The target is the regulatory protein GemA from Chloroflexota.

Target sequence: MQNTPIQKEIAEQDYQAGFTRVMWFAKQARRRGWKLSDRQLVHEIIQRERAARIREKSSLPMIGAEVRSAAWNHGQADALRTLLRAQRENTKKGL

Starting nanobody, numbered sequentially along the chain: QVQLVESGGGLVQPGRSLRLSCAASGYSIIMNTMAWYRQAPGKQRELVASIDPFGITNYADSVKGRFTISRDNGKNTVYLQMNSLKPEDTAVYYCNVKDFGYWGQGTQVTVSS

This is the structural model for those sequences.
Amino acid sequence: MQNTPIQKEIAEQDYQAGFTRVMWFAKQARRRGWKLSDRQLVHEIIQRERAARIREKSSLPMIGAEVRSAAWNHGQADALRTLLRAQRENTKKGL
Amino acid sequence: QVQLVESGGGLVQPGRSLRLSCAASGYSIIMNTMAWYRQAPGKQRELVASIDPFGITNYADSVKGRFTISRDNGKNTVYLQMNSLKPEDTAVYYCNVKDFGYWGQGTQVTVSS
Repeated sequence: MQNTPIQKEIAEQDYQAGFTRVMWFAKQARRRGWKLSDRQLVHEIIQRERAARIREKSSLPMIGAEVRSAAWNHGQADALRTLLRAQRENTKKGL
Repeated sequence: QVQLVESGGGLVQPGRSLRLSCAASGYSIIMNTMAWYRQAPGKQRELVASIDPFGITNYADSVKGRFTISRDNGKNTVYLQMNSLKPEDTAVYYCNVKDFGYWGQGTQVTVSS
């Protein structure tokens, strides 16, 4: 990986923002008494990884709305994996 | 493959109503903010309305009180109810999952006498 120091810092900030947005979503959902199922979490992980791959391959200019980077989508995917692992651990403990 | 398909546009007289639909496939919208944008000829795309996963909405000032965004997560679909249409609302309307660079082909709305 040969990123410049500035590109690496931007990617790290984007990653953390994407991660934080998912954790915020999970907190708001829990306050309302619901959560994504394991199946829904898996689907969301797959979609974020696909979006990240498309962004990594794209050279087209952005038009219109905010478009999130590959790093932001990787951050979201990693947060979703964290939630999935925690849910699976809670299920084991609830036996 | 992610697809967003907008529909429900048409030619209508001022003061009439239209309801736009945006059906998403290949992607679940349940945890995302969804938005409608519009682009008139010779202008940049502008945000019209957005709705977050919990139903909190935001509107451009020019459409407040006339347009209503809604979502049906079970149908993976977002709607835009457009009342009291004006010629200034003439545009191609696009839906978008905020944070992604995917746009459908859009649906034309023309408000004219």

All structures and effects on binding described here are computed predictions, not measurements.

## Variant 1: position 31

The first edit puts tyrosine in place of Met31, a CDR1 residue that rests against the target's Val22 and Phe25. The variant is predicted to bind worse than the starting design, which remains the incumbent. No reliable pose emerges, so the reason is a guess: a rigid ring may not fit where flexible methionine does.

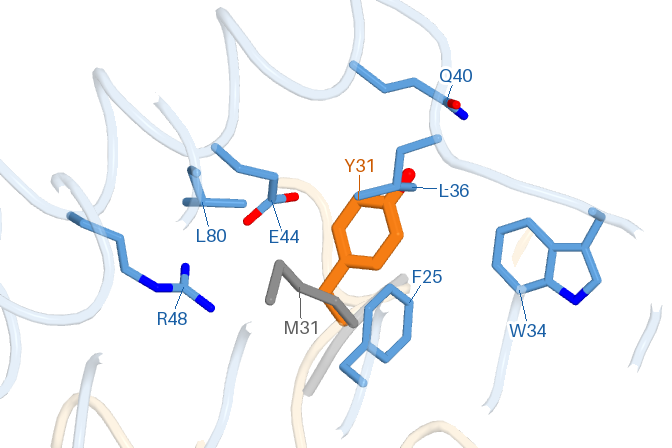
Tyrosine (orange) in place of Met31 (gray), overlaid on the earlier pose, with target residues including Phe25, Leu36 and Glu44 in blue. These views use one predicted model apiece and draw its polar contacts as dashes; some don't hold up in repeat predictions, and the text doesn't count them.

## Variant 2: position 53

In CDR2, valine goes in place of Pro53, which lies against the target's Phe25. The calculation disfavors this edit, and proline stays. The variant cannot be placed with confidence. Valine is also small and nonpolar, so what is missed may be the restraint that proline imposes on the loop.

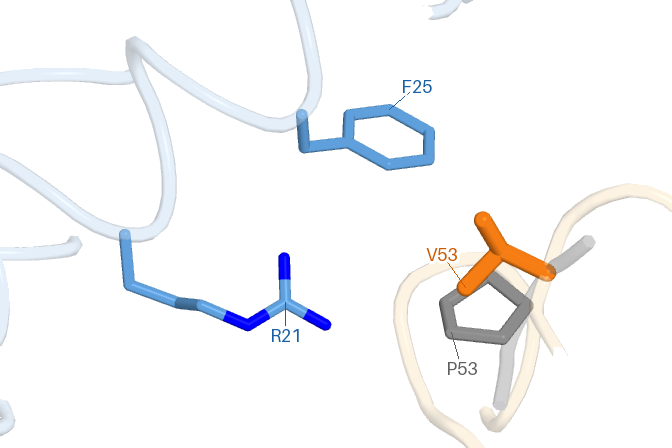
Valine in place of Pro53, with target Arg21 and Phe25.

## Variant 3: position 100

This variant has asparagine in place of Phe100, a CDR3 residue that only grazes the target's Glu66 and Val67. It is predicted to bind better and becomes the incumbent. Asn100 settles against target Arg68, and the binder's Met31 gains contact with target Leu36. A compact polar side chain plausibly suits this charged target loop better than a ring with little to bury itself against.

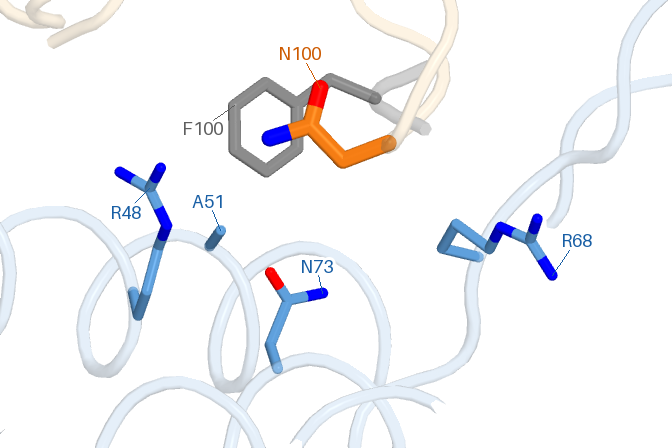
Asparagine in place of Phe100, with target Arg48, Ala51, Arg68 and Asn73.

## Variant 4: position 31

Next comes phenylalanine in place of Met31. In the incumbent, the methionine nestles among the target's Val22, Phe25, Leu36, Glu44 and Leu80, and forms a backbone hydrogen bond to Arg21. The variant scores far below the incumbent and is dropped. Its pose is uncertain, but with both tyrosine and phenylalanine disfavored, the likely obstacle is the aromatic ring rather than tyrosine's hydroxyl.

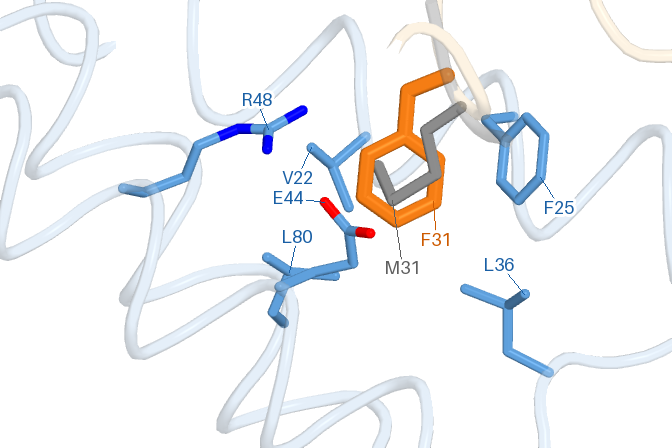
Phenylalanine in place of Met31, with target Val22, Phe25, Leu36 and Leu80.

## Variant 5: position 102

Here CDR3 carries phenylalanine in place of Tyr102, which contacts the target's Ala51. The edit is predicted to be tolerated, with no clear gain, so tyrosine is kept. The new ring still meets Ala51 and also touches target Arg55. The hydroxyl apparently adds little in this design.

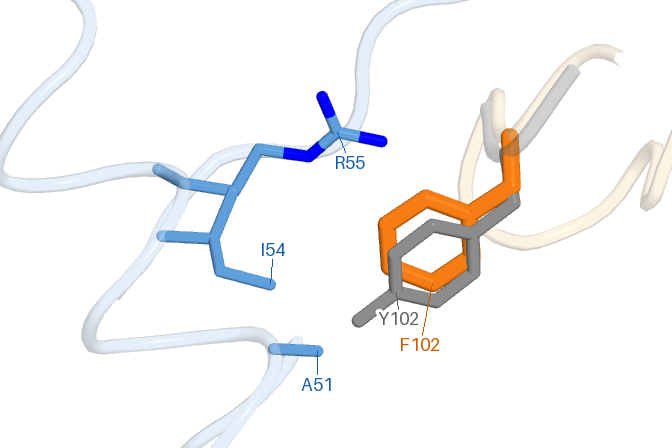
Phenylalanine in place of Tyr102, with target Ala51, Ile54 and Arg55.

## Variant 6: positions 33 and 53

Two edits come together: leucine in place of Thr33 in CDR1, and methionine in place of Pro53. The threonine just brushes the target's Arg21, while the proline sits on Phe25. The pair is predicted to be severely damaging, and neither is kept. No trustworthy pose results. Added bulk or the loss of proline could be responsible, and the effects of the two edits cannot be separated.

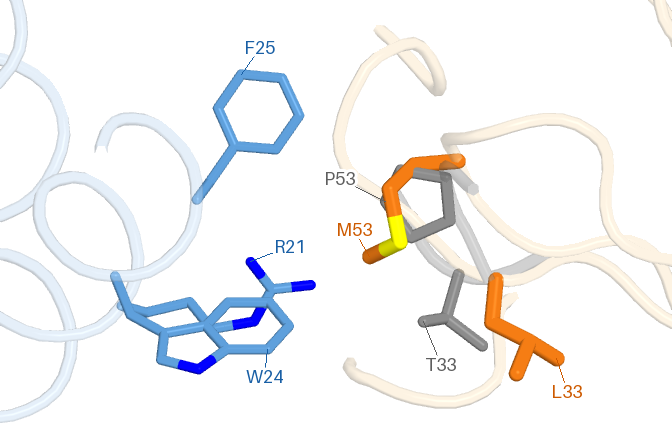
Leucine in place of Thr33 and methionine in place of Pro53, with target Arg21, Trp24 and Phe25.

## Variant 7: position 28

The edit is leucine in place of Ser28, a CDR1 residue hydrogen-bonded to the target's Glu44. The variant scores about level with the incumbent, and serine remains. Leu28 leans on target Gln40 and His43 and has a backbone hydrogen bond to Glu44. Elsewhere, the binder's Met31 loses target Val22 and its Asn100 loses target Arg68, so gains and losses may cancel.

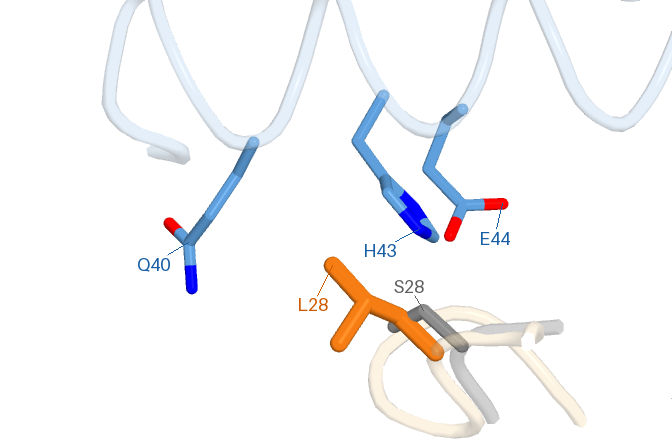
Leucine in place of Ser28, with target Gln40, His43 and Glu44.

## Variant 8: position 30

CDR1 now takes methionine in place of Ile30, which fits against the target's Trp34 and Leu36. Predicted binding is much worse, and isoleucine is retained. The modelling settles on no dependable arrangement. Both residues are hydrophobic, which suggests that isoleucine's compact, branched shape matters.

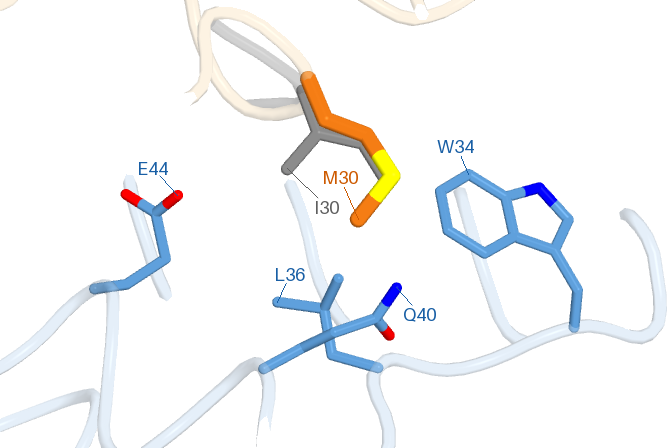
Methionine in place of Ile30, with target Trp34, Leu36, Gln40 and Glu44.

## Variant 9: position 99

This variant carries glutamate in place of Asp99, the CDR3 residue that forms a salt bridge with the target's Arg21 and a backbone hydrogen bond to Arg68. The calculation has no real preference, so aspartate stays. Glu99 preserves both interactions and also packs against Arg21. With the negative charge intact, the extra length seems easy to accommodate.

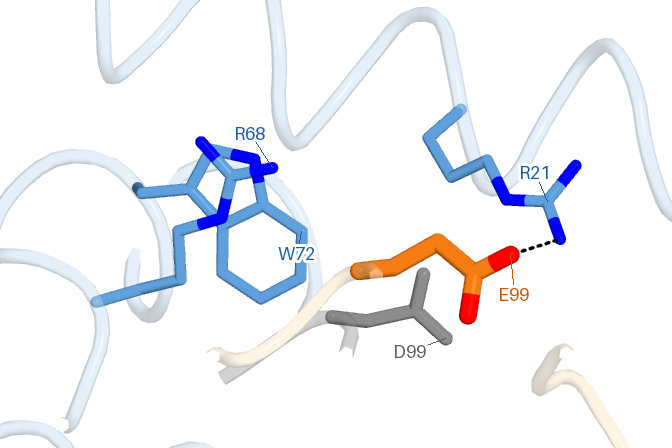
Glutamate in place of Asp99, with target Arg21, Arg68 and Trp72.

## Variant 10: position 28

Glutamine goes in place of Ser28, the hydrogen-bond partner of the target's Glu44. The calculation favors this variant, and it takes over as incumbent. The binder's new Gln28 lies against target His43, and CDR3 contacts shift too. Asn100 trades its packing on target Arg68 for a backbone-to-backbone hydrogen bond with Val67, while the binder's Tyr102 meets target Ala65 and hydrogen-bonds to Glu66. Leucine also reached His43 without benefit, so the gain may reflect glutamine's polarity or these distant adjustments.

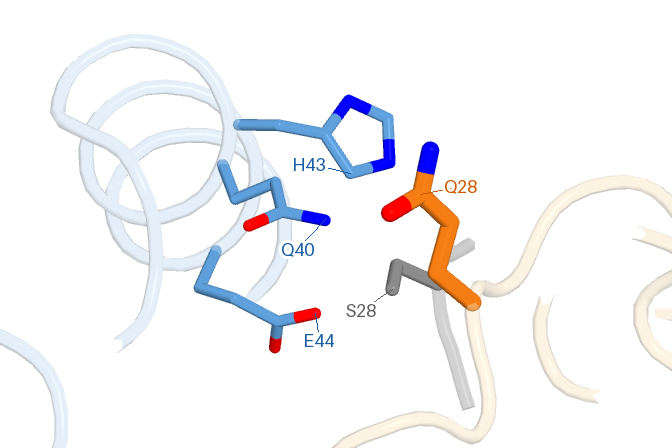
Glutamine in place of Ser28, with target Gln40, His43 and Glu44.

## Variant 11: position 56

In CDR2, serine is tried in place of Ile56, which has only a glancing contact with the target's Arg32. Predicted binding is essentially unchanged, and the edit is not carried forward. Ser56 makes no consistent contact with the target, so this position probably lies at the margin of the interface.

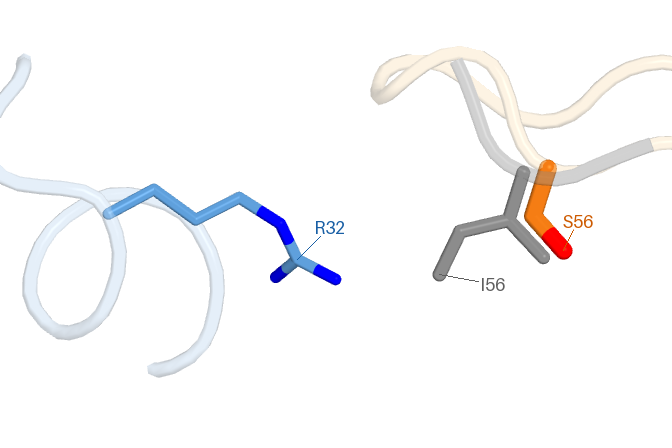
Serine in place of Ile56, with target Arg32.

## Variant 12: position 100

The next edit is valine in place of Asn100. In the incumbent, this asparagine hydrogen-bonds to the target's Glu66, pairs backbone to backbone with Val67 and rests on Trp72. The calculation strongly disfavors the variant, leaving asparagine in position. There is no convincing pose to inspect. Valine cannot form side-chain hydrogen bonds, and its branching close to the backbone may also strain the loop.

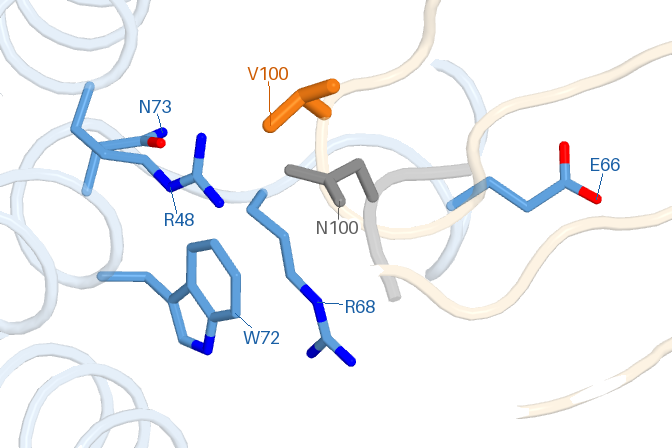
Valine in place of Asn100, with target Glu66, Arg68, Trp72 and Asn73.

## Variant 13: positions 99 and 100

This variant combines glycine in place of Asp99 with phenylalanine in place of Asn100. The aspartate engages the target's Arg21 and Arg68, and the asparagine engages Glu66, Val67 and Trp72. Together the edits score far below the incumbent, and both are discarded. The binding geometry is left unresolved. Losing a charge and undoing the favored edit of variant 3 could each contribute, as could the flexibility of glycine.

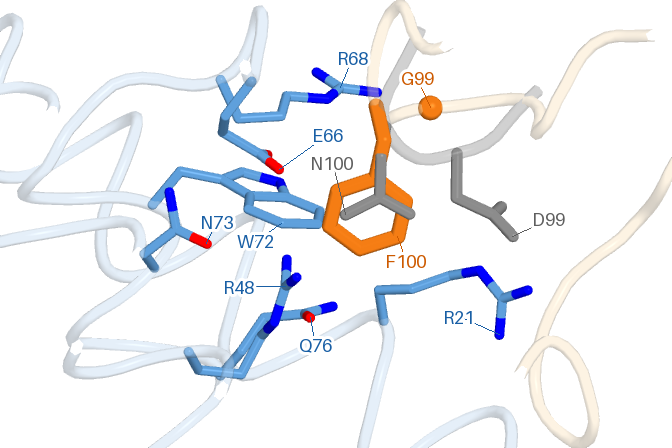
Glycine in place of Asp99 and phenylalanine in place of Asn100, overlaid on the earlier pose, with target Arg21, Glu66, Arg68 and Trp72.

## Variant 14: position 30

With glutamine now at binder position 28, methionine goes in place of Ile30, which still contacts the target's Trp34 and Leu36. As in variant 8, the edit is predicted to be highly damaging and is rejected.

This time there is a pose, in which Met30 keeps both partners and reaches target Gln40. The binder's Tyr27, Asp99 and Trp103 gain contacts, but Asn100 loses its backbone bond to target Val67, and Tyr102 lets go of target Ala65 and Glu66. These exchanges do not readily explain so large a drop, though a poorer fit of the unbranched side chain remains plausible.

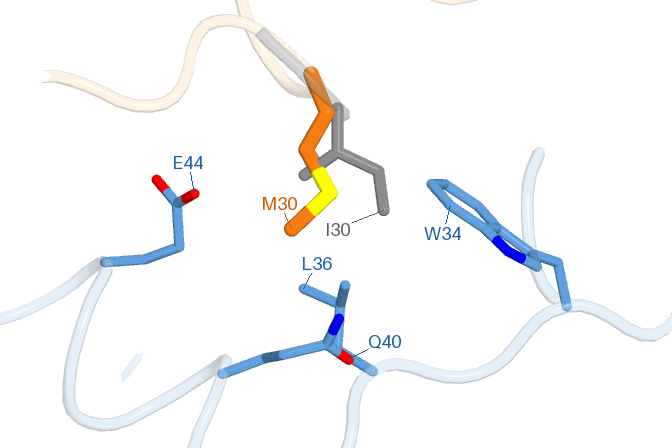
Methionine in place of Ile30 in the later design, with target Trp34, Leu36, Gln40 and Glu44.

## Variant 15: positions 27 and 57

The edits are tryptophan in place of Tyr27 in CDR1 and alanine in place of Thr57 in CDR2. The tyrosine only skims the target's Gln47 and Arg48, and the threonine has no lasting target contact. The combination is predicted to be advantageous, and both edits pass into the new incumbent.

Trp27 packs against target Gln47, Arg48 and Ala51, while Ala57 stays clear of the target. The larger ring may cover this helix more fully, but neither edit is tested alone. The CDR3 contacts gained in variant 10 disappear here, as they do in variant 14, so their loss need not be costly.

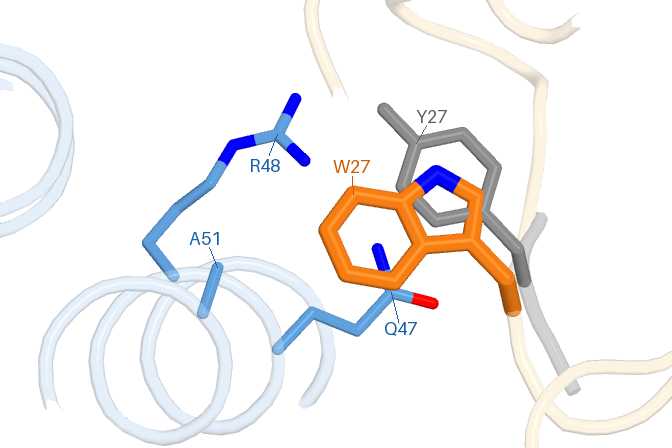
Tryptophan in place of Tyr27, with target Gln47, Arg48 and Ala51.

## Variant 16: position 99

Here asparagine stands in place of Asp99. In the current incumbent, the aspartate forms both a salt bridge and a backbone-to-backbone hydrogen bond with the target's Arg68, and it contacts Trp72. The variant is predicted to bind far worse, so aspartate is kept. No credible pose is found. Asparagine has nearly the same shape but no charge, whereas the longer, charged glutamate was tolerated, which points to the negative charge as the important feature.

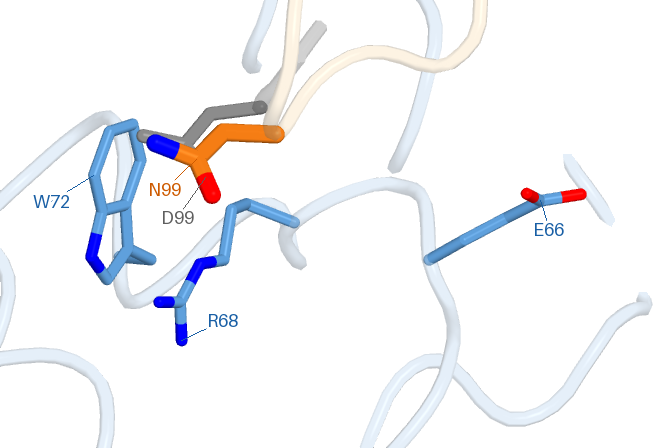
Asparagine in place of Asp99, overlaid on the earlier pose, with target Glu66, Arg68 and Trp72.

## Variant 17: position 28

Threonine goes in place of the binder's Gln28, which lies against the target's His43 and has a backbone hydrogen bond to Gln47. This variant scores above the incumbent and replaces it. Thr28 keeps both interactions and adds a hydrogen bond to His43. It seems to combine packing and polar bonding on that histidine, which serine, leucine and glutamine did not do.

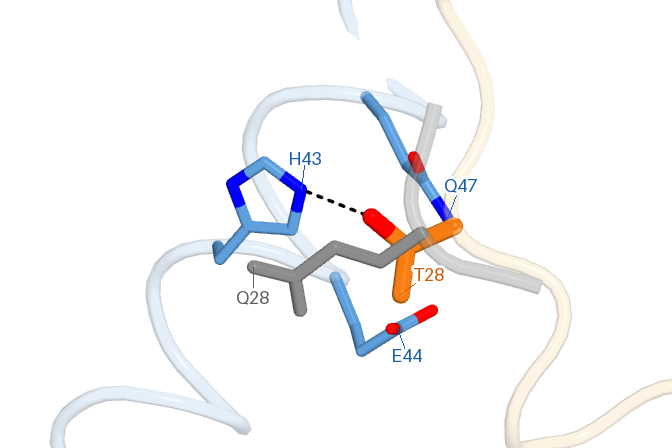
Threonine in place of the binder's Gln28, with target His43, Glu44 and Gln47.

## Variant 18: position 101

In CDR3, proline goes in place of Gly101, which makes only faint contact with the target's Val67. The edit is predicted to be neutral, and glycine stays. Pro101 rests against target Glu66 and Arg68, and the binder's Asn100 gains a hydrogen bond to target Asn73. Added contacts evidently do not guarantee a better prediction.

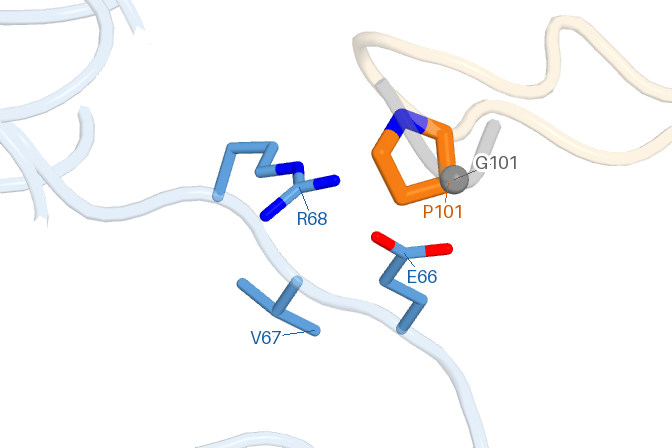
Proline in place of Gly101, with target Glu66, Val67 and Arg68.

## What the predictions favor

The best design overall is variant 17, which differs from the start by Trp27, Thr28, Ala57 and Asn100. It is predicted to bind far better than the starting nanobody, and its interface is modelled with confidence.

Final sequence: QVQLVESGGGLVQPGRSLRLSCAASGWTIIMNTMAWYRQAPGKQRELVASIDPFGIANYADSVKGRFTISRDNGKNTVYLQMNSLKPEDTAVYYCNVKDNGYWGQGTQVTVSS

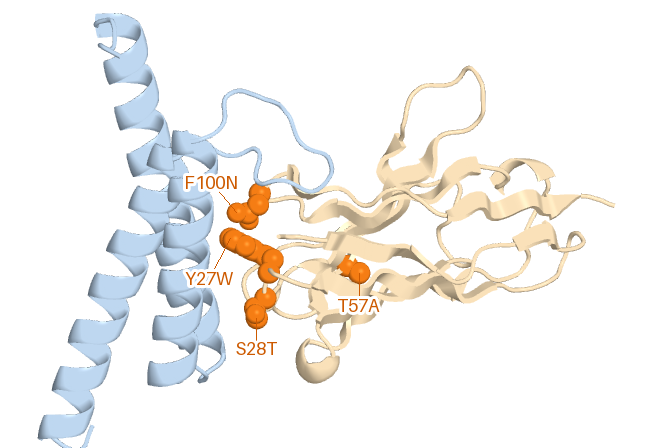
The final complex, with the target in pale blue, the binder in pale orange and the side chains that differ from the start as orange spheres.

The predictions favor a hydrophobic core built from CDR1 and CDR2. The binder's Ile30 sits on target Leu36, its Met31 among target Val22, Phe25, Leu36, Glu44 and Leu80, and its Pro53 on target Phe25. The binder's Phe54, never varied, spreads across target Trp24, Phe25, Gln28, Ala29, Arg32 and Trp34.

Beside this core, the calculation favors a small polar residue at binder position 28 that both packs on and hydrogen-bonds to target His43. A large aromatic at 27 fits against target Gln47 and Arg48, although tryptophan was only assessed together with Ala57. In CDR3, position 99 appears to need a negative charge facing target Arg21 or Arg68. Asparagine is the preferred residue among those tried at 100, even though it shows no firm contact in the final model. Binder positions 56, 101 and 102 accept the edits tried without clear benefit.

The edits to avoid, according to these predictions, are aromatic rings at binder position 31, methionine at 30, replacement of Pro53, loss of the charge at 99, and valine or phenylalanine at 100.